The starting design was a helical minibinder of 87 residues, set against a Eubacteriales protein containing a transcriptional coactivator p15 (PC4) C-terminal domain.

Target: MTERVGEIRFEITEQIGVIKPYPSGWNRELNLVSWNGTSAKYDIRDWSADHDHMSRGLTFHPSEMRKILSLLSDRDV

Starting binder: SLKELVEEVKEIMDEQELAMMLQEALGDSEKAAKASKKGEKLISKVESGEAKDPEKQYYAKSGFIKAILEGDEKLAKKFLELAKKLN

Co-folded model of the target and the binder:
């Protein structure tokens, strides 16, 4: 039995776009990310250019992302 | 205490970020040491009002994790305060 302590795996299954570039080469990104082999979810966080390092972020199920879009639909953004 | 500092850092680090940084510190000690050293240099520079960015946040958090693992509460607190300033 393999013990997993402090270990996490991720796969960026789709790079959707860069929200904000930083001078260091890091980017705030919107991606689809699979965590530990689970189905991909929308994910917003800062990433290093090589995706080796990440900041904290928020993950959204597709239904949550649809709600975000709905909430924004009549705003001037 | 070190335990209190670890609980406090969770306000600015999520589980995925924390796990990745622990994995780095335990599995790639050279990279973690380099990042921590860069974090140490930031302690003086950020006090001069430099602009925030996620690279600096990473260095501060890396320094925090390494200090925690070494049991250095005083240094861990300095890095926690730096990371909060950069958040």
């Amino acid at each position: 039995m393999t013990e997993r302590v402090g270990e996490i795996r991720f796969e960026i299954t789709e790079q959707i776009g860069v929200i904000k570039p930083y001078p260091s080469g890091w980017n705030r990104e919107l991606n689809l990310v699979s965590w530990n082999g689970t189905s991909a979810k929308y994910d917003i966080r800062d990433w290093s250019a090589d995706h080796d390092h990440m900041s904290r972020g928020l993950t959204f199920h597709p239904s949550e992302m649809r709600k975000i879009l709905s909430l924004l639909s009549d705003r001037d953004v | 205490s070190l335990k209190e500092l670890v609980e406090e850092v969770k306000e600015i680090m999520d589980e995925q970020e924390l796990a990745m940084m622990l994995q780095e510190a335990l599995g790639d000690s050279e990279k973690a040491a380099k990042a921590s050293k860069k974090g140490e240099k930031l302690i003086s520079k950020v006090e001069s009002g430099e602009a925030k960015d996620p690279e600096k946040q990473y260095y501060a958090k890396s320094g925090f994790i390494k200090a925690i693992l070494e049991g250095d509460e005083k240094l861990a607190k300095k890095f926690l305060e730096l990371a909060k300033k950069l958040n």

The binder's second helix lay along target Ile8, Phe10 and the loop from His53 to Arg56. Its fourth helix met target Tyr22 and Trp26, while binder Asp14 and Lys31 formed salt bridges with target Arg45 and Asp52, respectively. All structures and binding outcomes here were computed, and none was measured. Each variant carried one swap in the incumbent, the best binder so far.

## Glu55Phe

Predicted affinity fell sharply with Glu55Phe. The binder's glutamate had rested against target Ser24 and Trp26 from the fourth helix. A rigid ring may have been too bulky there, but the variant could not be placed reliably on the target.

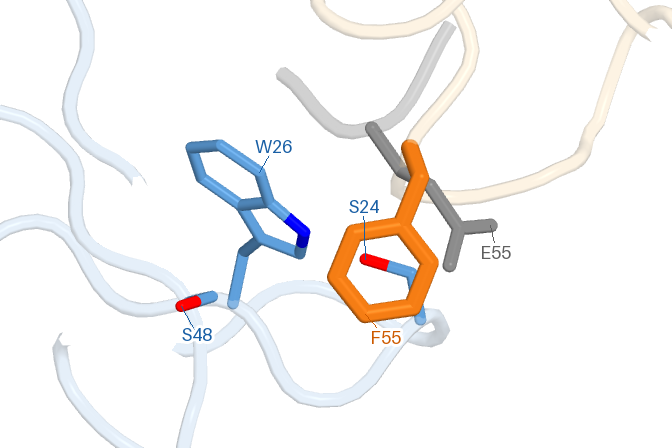
Glu55Phe overlaid on the earlier pose near target Ser24 and Trp26, with the old side chain gray, the new one orange and target residues blue. Throughout, dashed lines are the polar contacts of just the one model drawn; the text counts only contacts that most of the models share.

## Tyr58Gln

Tyr58Gln scored far below the incumbent. In the fourth helix, the tyrosine had touched target Trp26 and His53 and hydrogen-bonded to the histidine. Glutamine can hydrogen-bond but lacks a broad aromatic face, which may explain why no dependable pose emerged.

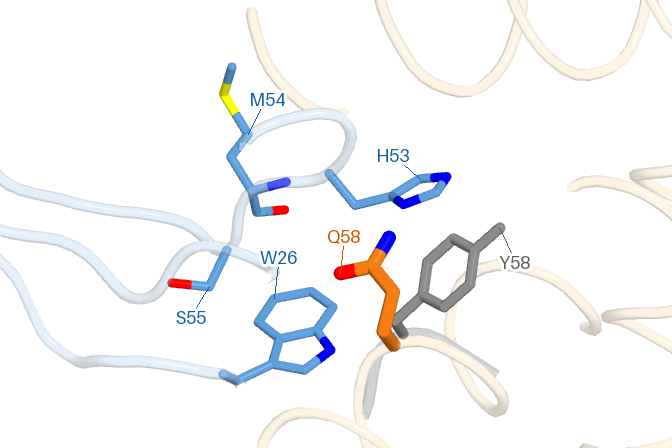
Tyr58Gln overlaid on the earlier pose, with target Trp26 and His53.

## Glu17Pro

Glu17Pro was predicted to bind more weakly, and its placement was uncertain. The glutamate had lain along target Met54, Ser55 and Arg56, hydrogen-bonding to the Arg56 backbone. Proline lacks that reach and could also distort the second helix.

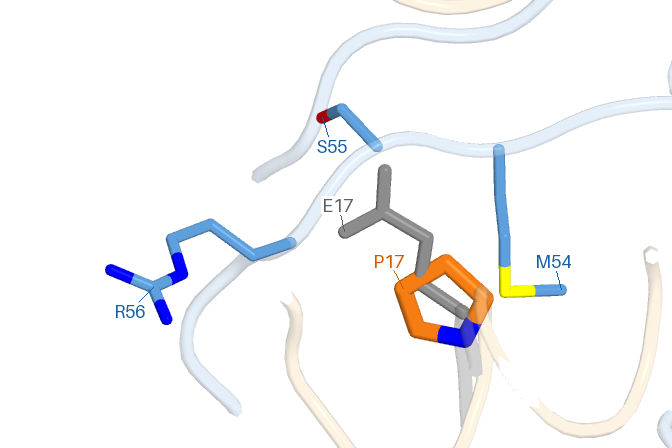
Glu17Pro beside target Met54, Ser55 and Arg56.

## Pro54Ala

With Pro54Ala, predicted affinity dropped steeply and no trustworthy pose remained. This fourth-helix proline had nestled against target Tyr22, Trp26 and Asp46. Proline rings often sit well on aromatic faces, and alanine offers less surface.

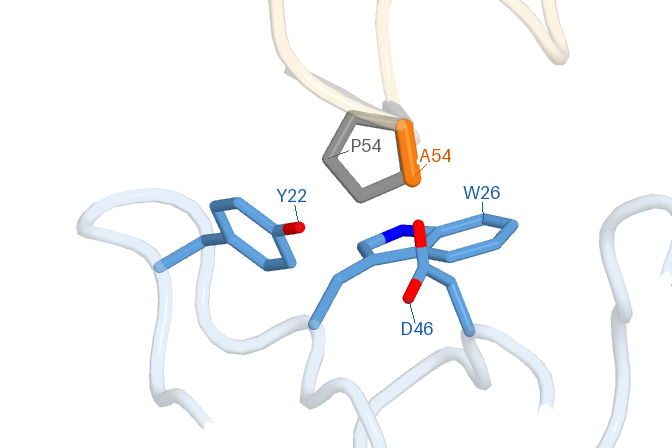
Pro54Ala with target Tyr22, Trp26 and Asp46.

## Asp14Ser

The Asp14Ser variant scored well below the incumbent and could not be docked with confidence. From a binder loop, the aspartate had paired with target Arg45, touched Arg56 and hydrogen-bonded to the Gly57 backbone. Serine, shorter and neutral, cannot form the salt bridge.

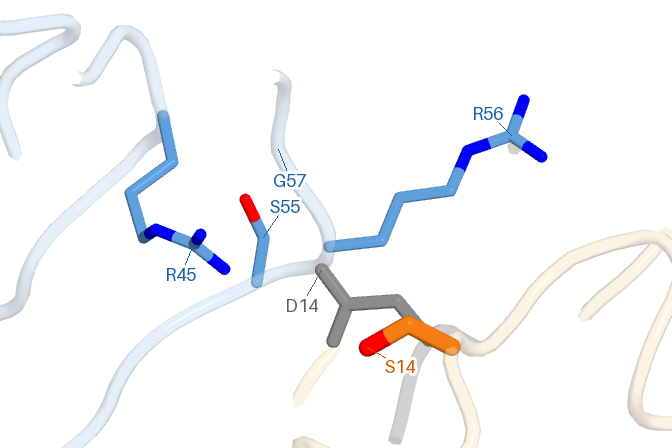
Asp14Ser overlaid on the earlier pose, near target Arg45, Arg56 and Gly57.

## Glu55Asn

Glu55Asn was predicted to bind much more weakly, with no reliable pose. Both a large ring and a small amide had now fared poorly beside target Ser24 and Trp26, suggesting that glutamate's length, flexibility or charge mattered.

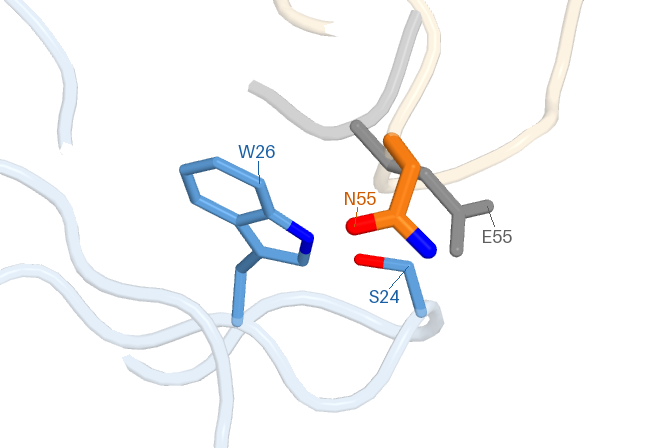
Glu55Asn overlaid on the earlier pose, next to target Ser24 and Trp26.

## Lys52Tyr

Predicted affinity rose with Lys52Tyr, which became the incumbent. The binder's loop lysine had made no lasting contact, whereas tyrosine leaned against target Tyr22 and Asp46 and hydrogen-bonded to the aspartate. A ring with a polar tip plausibly suited this mixed patch. Elsewhere, binder Asn87 gained a hydrogen bond to target Arg56, and binder Met20 lost touch with target Ile8.

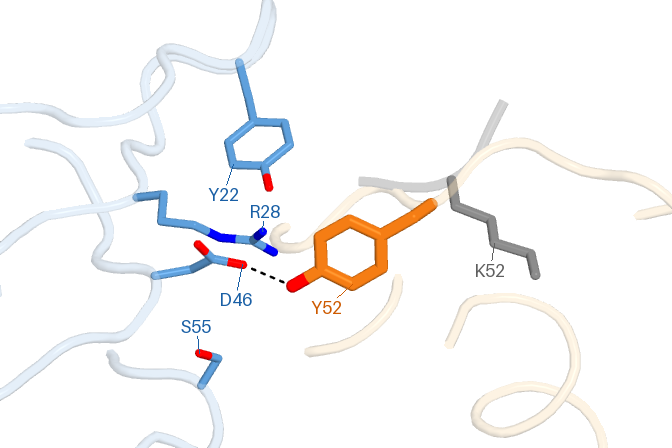
Lys52Tyr with target Tyr22, Arg28 and Asp46.

## Asp14Ser with Tyr52

On the new incumbent, Asp14Ser lowered predicted affinity. Serine only grazed target Arg56, and the bonds to Arg45 and Gly57 were gone. Small contact gains elsewhere apparently did not make up for losing the carboxylate.

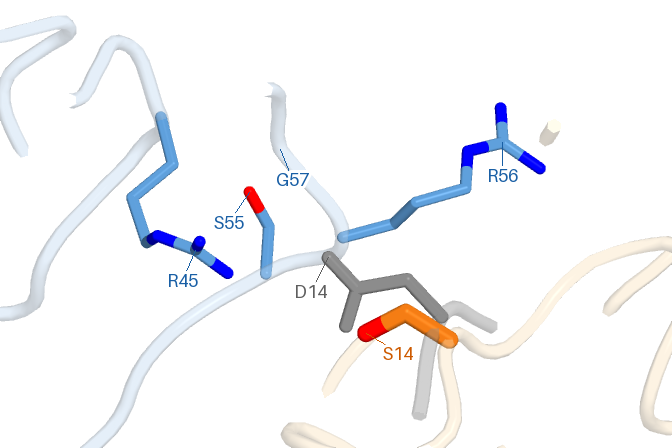
Asp14Ser near target Arg45, Arg56 and Gly57.

## Met13Glu

Met13Glu scored far below the incumbent and left the pose unresolved. The loop methionine had only brushed target Arg56, so its contacts do not explain the loss. The added charge may have unsettled the binder loop carrying Asp14.

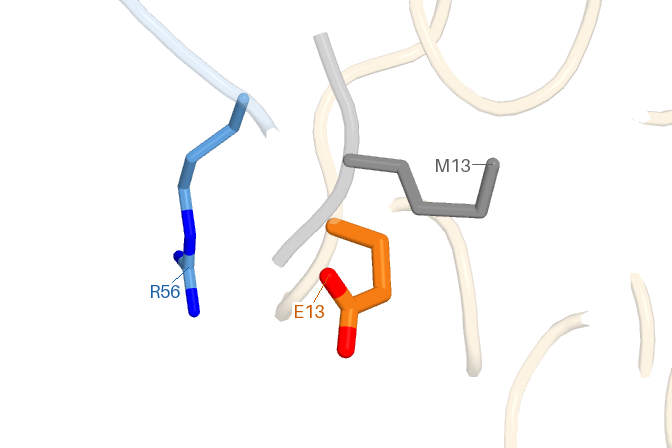
Met13Glu beside target Arg56.

## Lys61Tyr

Predicted affinity fell with Lys61Tyr. Neither residue at this fourth-helix position held a contact with the target, so the effect was presumably indirect. Among several shifts, binder Glu17 lost contact with target Met54, and binder Tyr52 no longer rested against target Asp46.

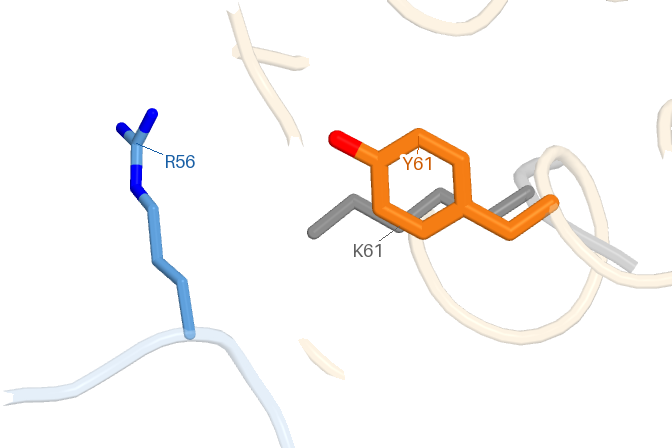
Lys61Tyr with target Arg56.

## Glu17Pro with Tyr52

This time Glu17Pro was predicted to bind far more weakly. Again there was no credible pose, consistent with a need for an intact helix and a side chain that reaches the target's Arg56 backbone.

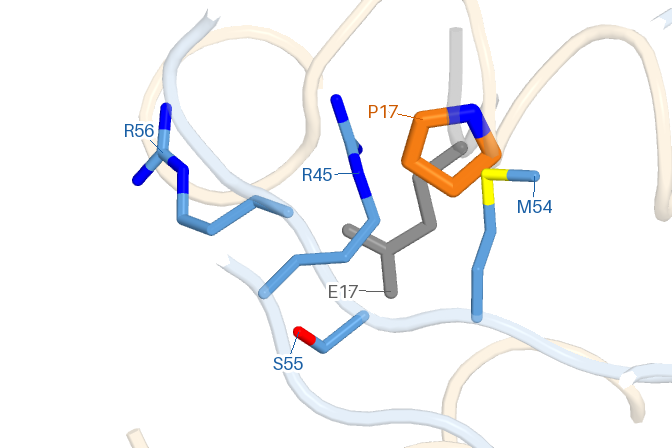
Glu17Pro near target Met54, Ser55 and Arg56.

## Pro54Ala with Tyr52

Pro54Ala scored below the incumbent. Alanine still touched target Trp26 and Asp46, but both it and binder Tyr52 were out of contact with target Tyr22. The proline ring seemed to help hold this aromatic cluster together.

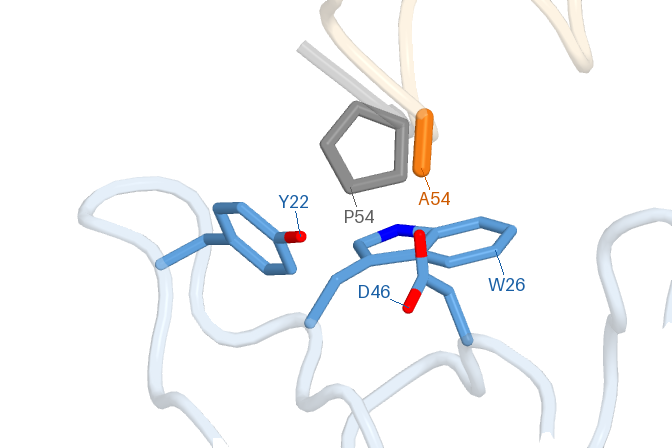
Pro54Ala among target Tyr22, Trp26 and Asp46.

## Glu17Gln

Predicted affinity rose sharply with Glu17Gln, and the swap was carried forward alongside Tyr52. Glutamine kept glutamate's contacts and added a hydrogen bond to the backbone of target Met54. An amide can donate as well as accept hydrogen bonds, which probably suited the exposed backbone. Binder Met20 regained target Ile8, while binder Gln16 lost it and binder Glu24 lost its bond to target His53.

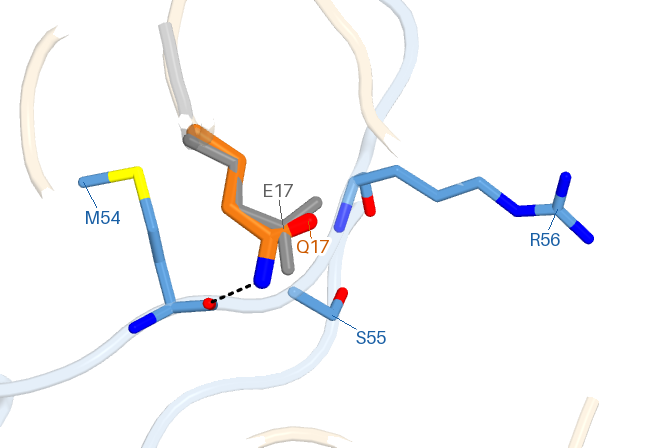
Glu17Gln along target Met54, Ser55 and Arg56.

## Met20Tyr

Met20Tyr left predicted affinity about level, and the incumbent stayed. Like methionine, tyrosine reached from the second helix to target Ile8, Phe10 and Met54. It also hydrogen-bonded to the backbone of target Asp52, though the extra bond brought no net gain.

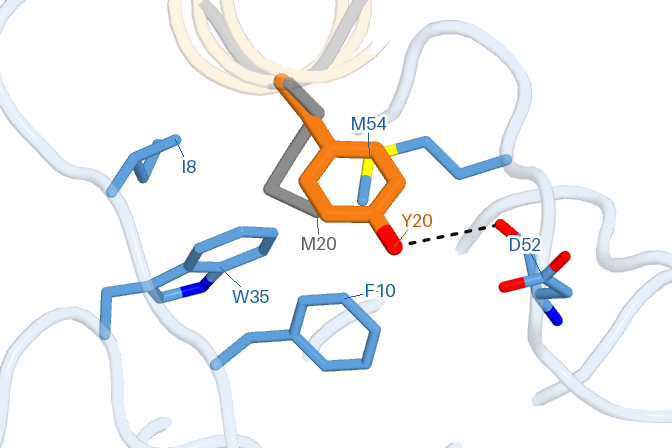
Met20Tyr with target Ile8, Phe10, Asp52 and Met54.

## Pro54Ala with Tyr52 and Gln17

Pro54Ala was once more predicted to bind more weakly. Alanine retained target Trp26 and Asp46 but fell short of Tyr22, again pointing to the value of proline's ring.

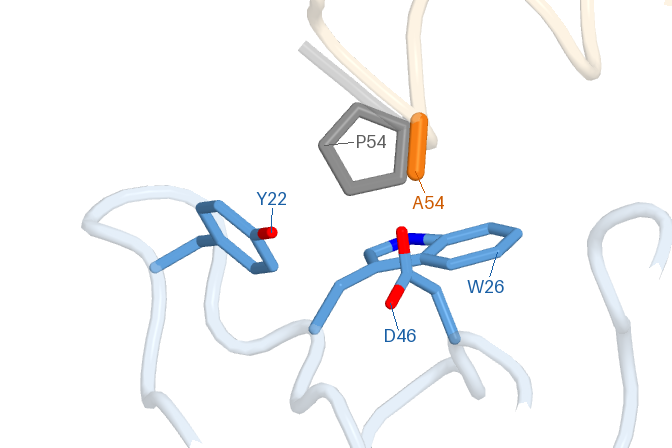
Pro54Ala beside target Tyr22, Trp26 and Asp46.

## Gln57Ser

Gln57Ser scored above the incumbent and replaced it, keeping Tyr52 and Gln17. Neither side chain at this fourth-helix position consistently touched the target. Binder Glu24 recovered its hydrogen bond to target His53, so a subtle repositioning may have helped, but no direct contact explains the gain.

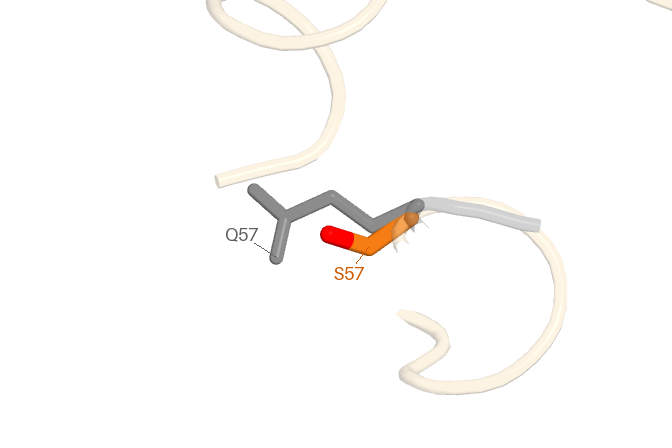
Gln57Ser, with no target residue close enough to draw.

## Gln23Ser

With Gln23Ser, predicted affinity fell. The second-helix glutamine had lain against target Ile8 and hydrogen-bonded to its backbone. Serine merely skimmed target Glu7 and was probably too short to make that bond.

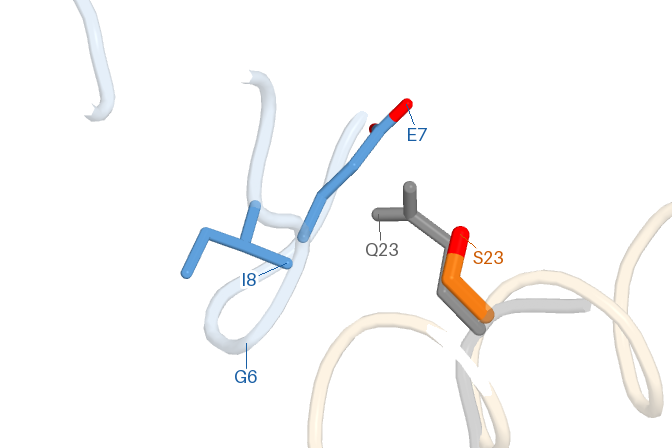
Gln23Ser near target Gly6, Glu7 and Ile8.

## Glu24Pro

The Glu24Pro variant was predicted to bind more weakly. Glutamate had hydrogen-bonded to target His53, despite lying near the negative charge of target Asp52. Proline removed that charge but made no lasting contact, and it may have bent the second helix, since binder Gln23 no longer lay against target Ile8.

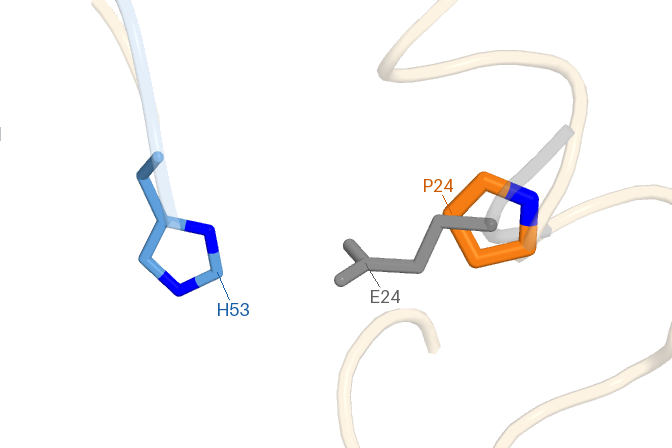
Glu24Pro with target His53.

## Met20Phe

Met20Phe scored far below the incumbent. Phenylalanine touched the same target residues as methionine, Ile8, Phe10 and Met54, so the contacts alone give no explanation. Perhaps a rigid ring carried a cost that tyrosine's hydrogen bond had offset, although tyrosine was tried on an earlier incumbent.

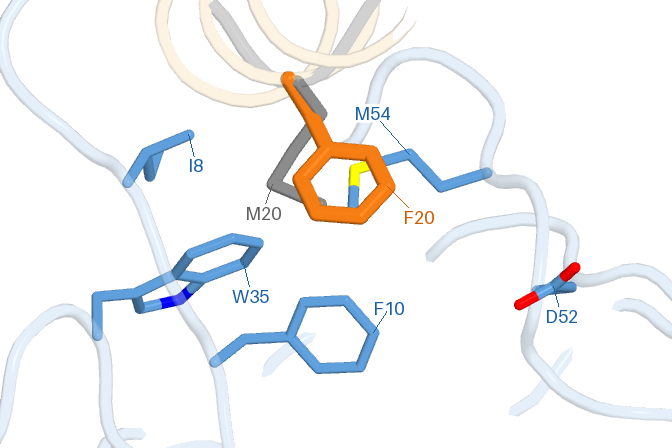
Met20Phe among target Ile8, Phe10 and Met54.

## What the predictions favored

The best design combined Lys52Tyr, Glu17Gln and Gln57Ser. It was predicted to bind far more tightly than the start, with a confidently modelled interface.

Final binder: SLKELVEEVKEIMDEQQLAMMLQEALGDSEKAAKASKKGEKLISKVESGEAYDPEKSYYAKSGFIKAILEGDEKLAKKFLELAKKLN

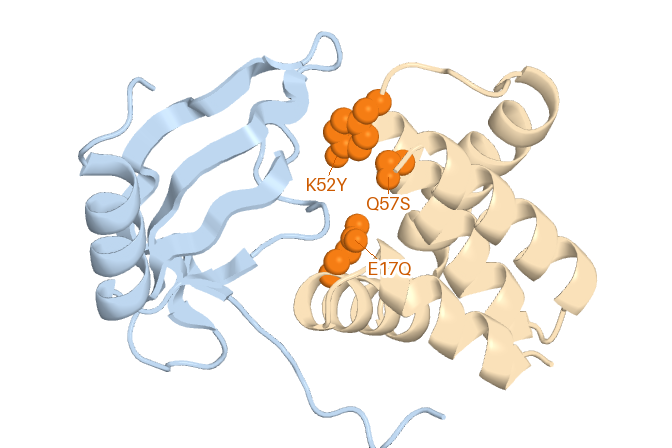
The final complex, with the target pale blue, the binder pale orange and the changed side chains as orange spheres.

Along the target's Met54 to Gly57 loop, the predictions favored polar groups that reach the backbone: an amide at binder position 17, and an aspartate at 14 that also pairs with target Arg45. Beside target Ile8 and Phe10, they favored flexible methionine at binder position 20, with tyrosine tolerated, and a long hydrogen-bonding glutamine at 23.

Around target Tyr22, Trp26, Asp46 and His53, they favored rings, namely binder Tyr52, Pro54 and Tyr58, supported by the glutamates at 24 and 55. With little or no direct contact, binder Met13, Ser57 and Lys61 were also preferred to the alternatives tried.

The predictions argued against shortening side chains that carried the interface, placing proline at binder position 17 or 24, using phenylalanine at 20 or 55, and adding a negative charge at 13.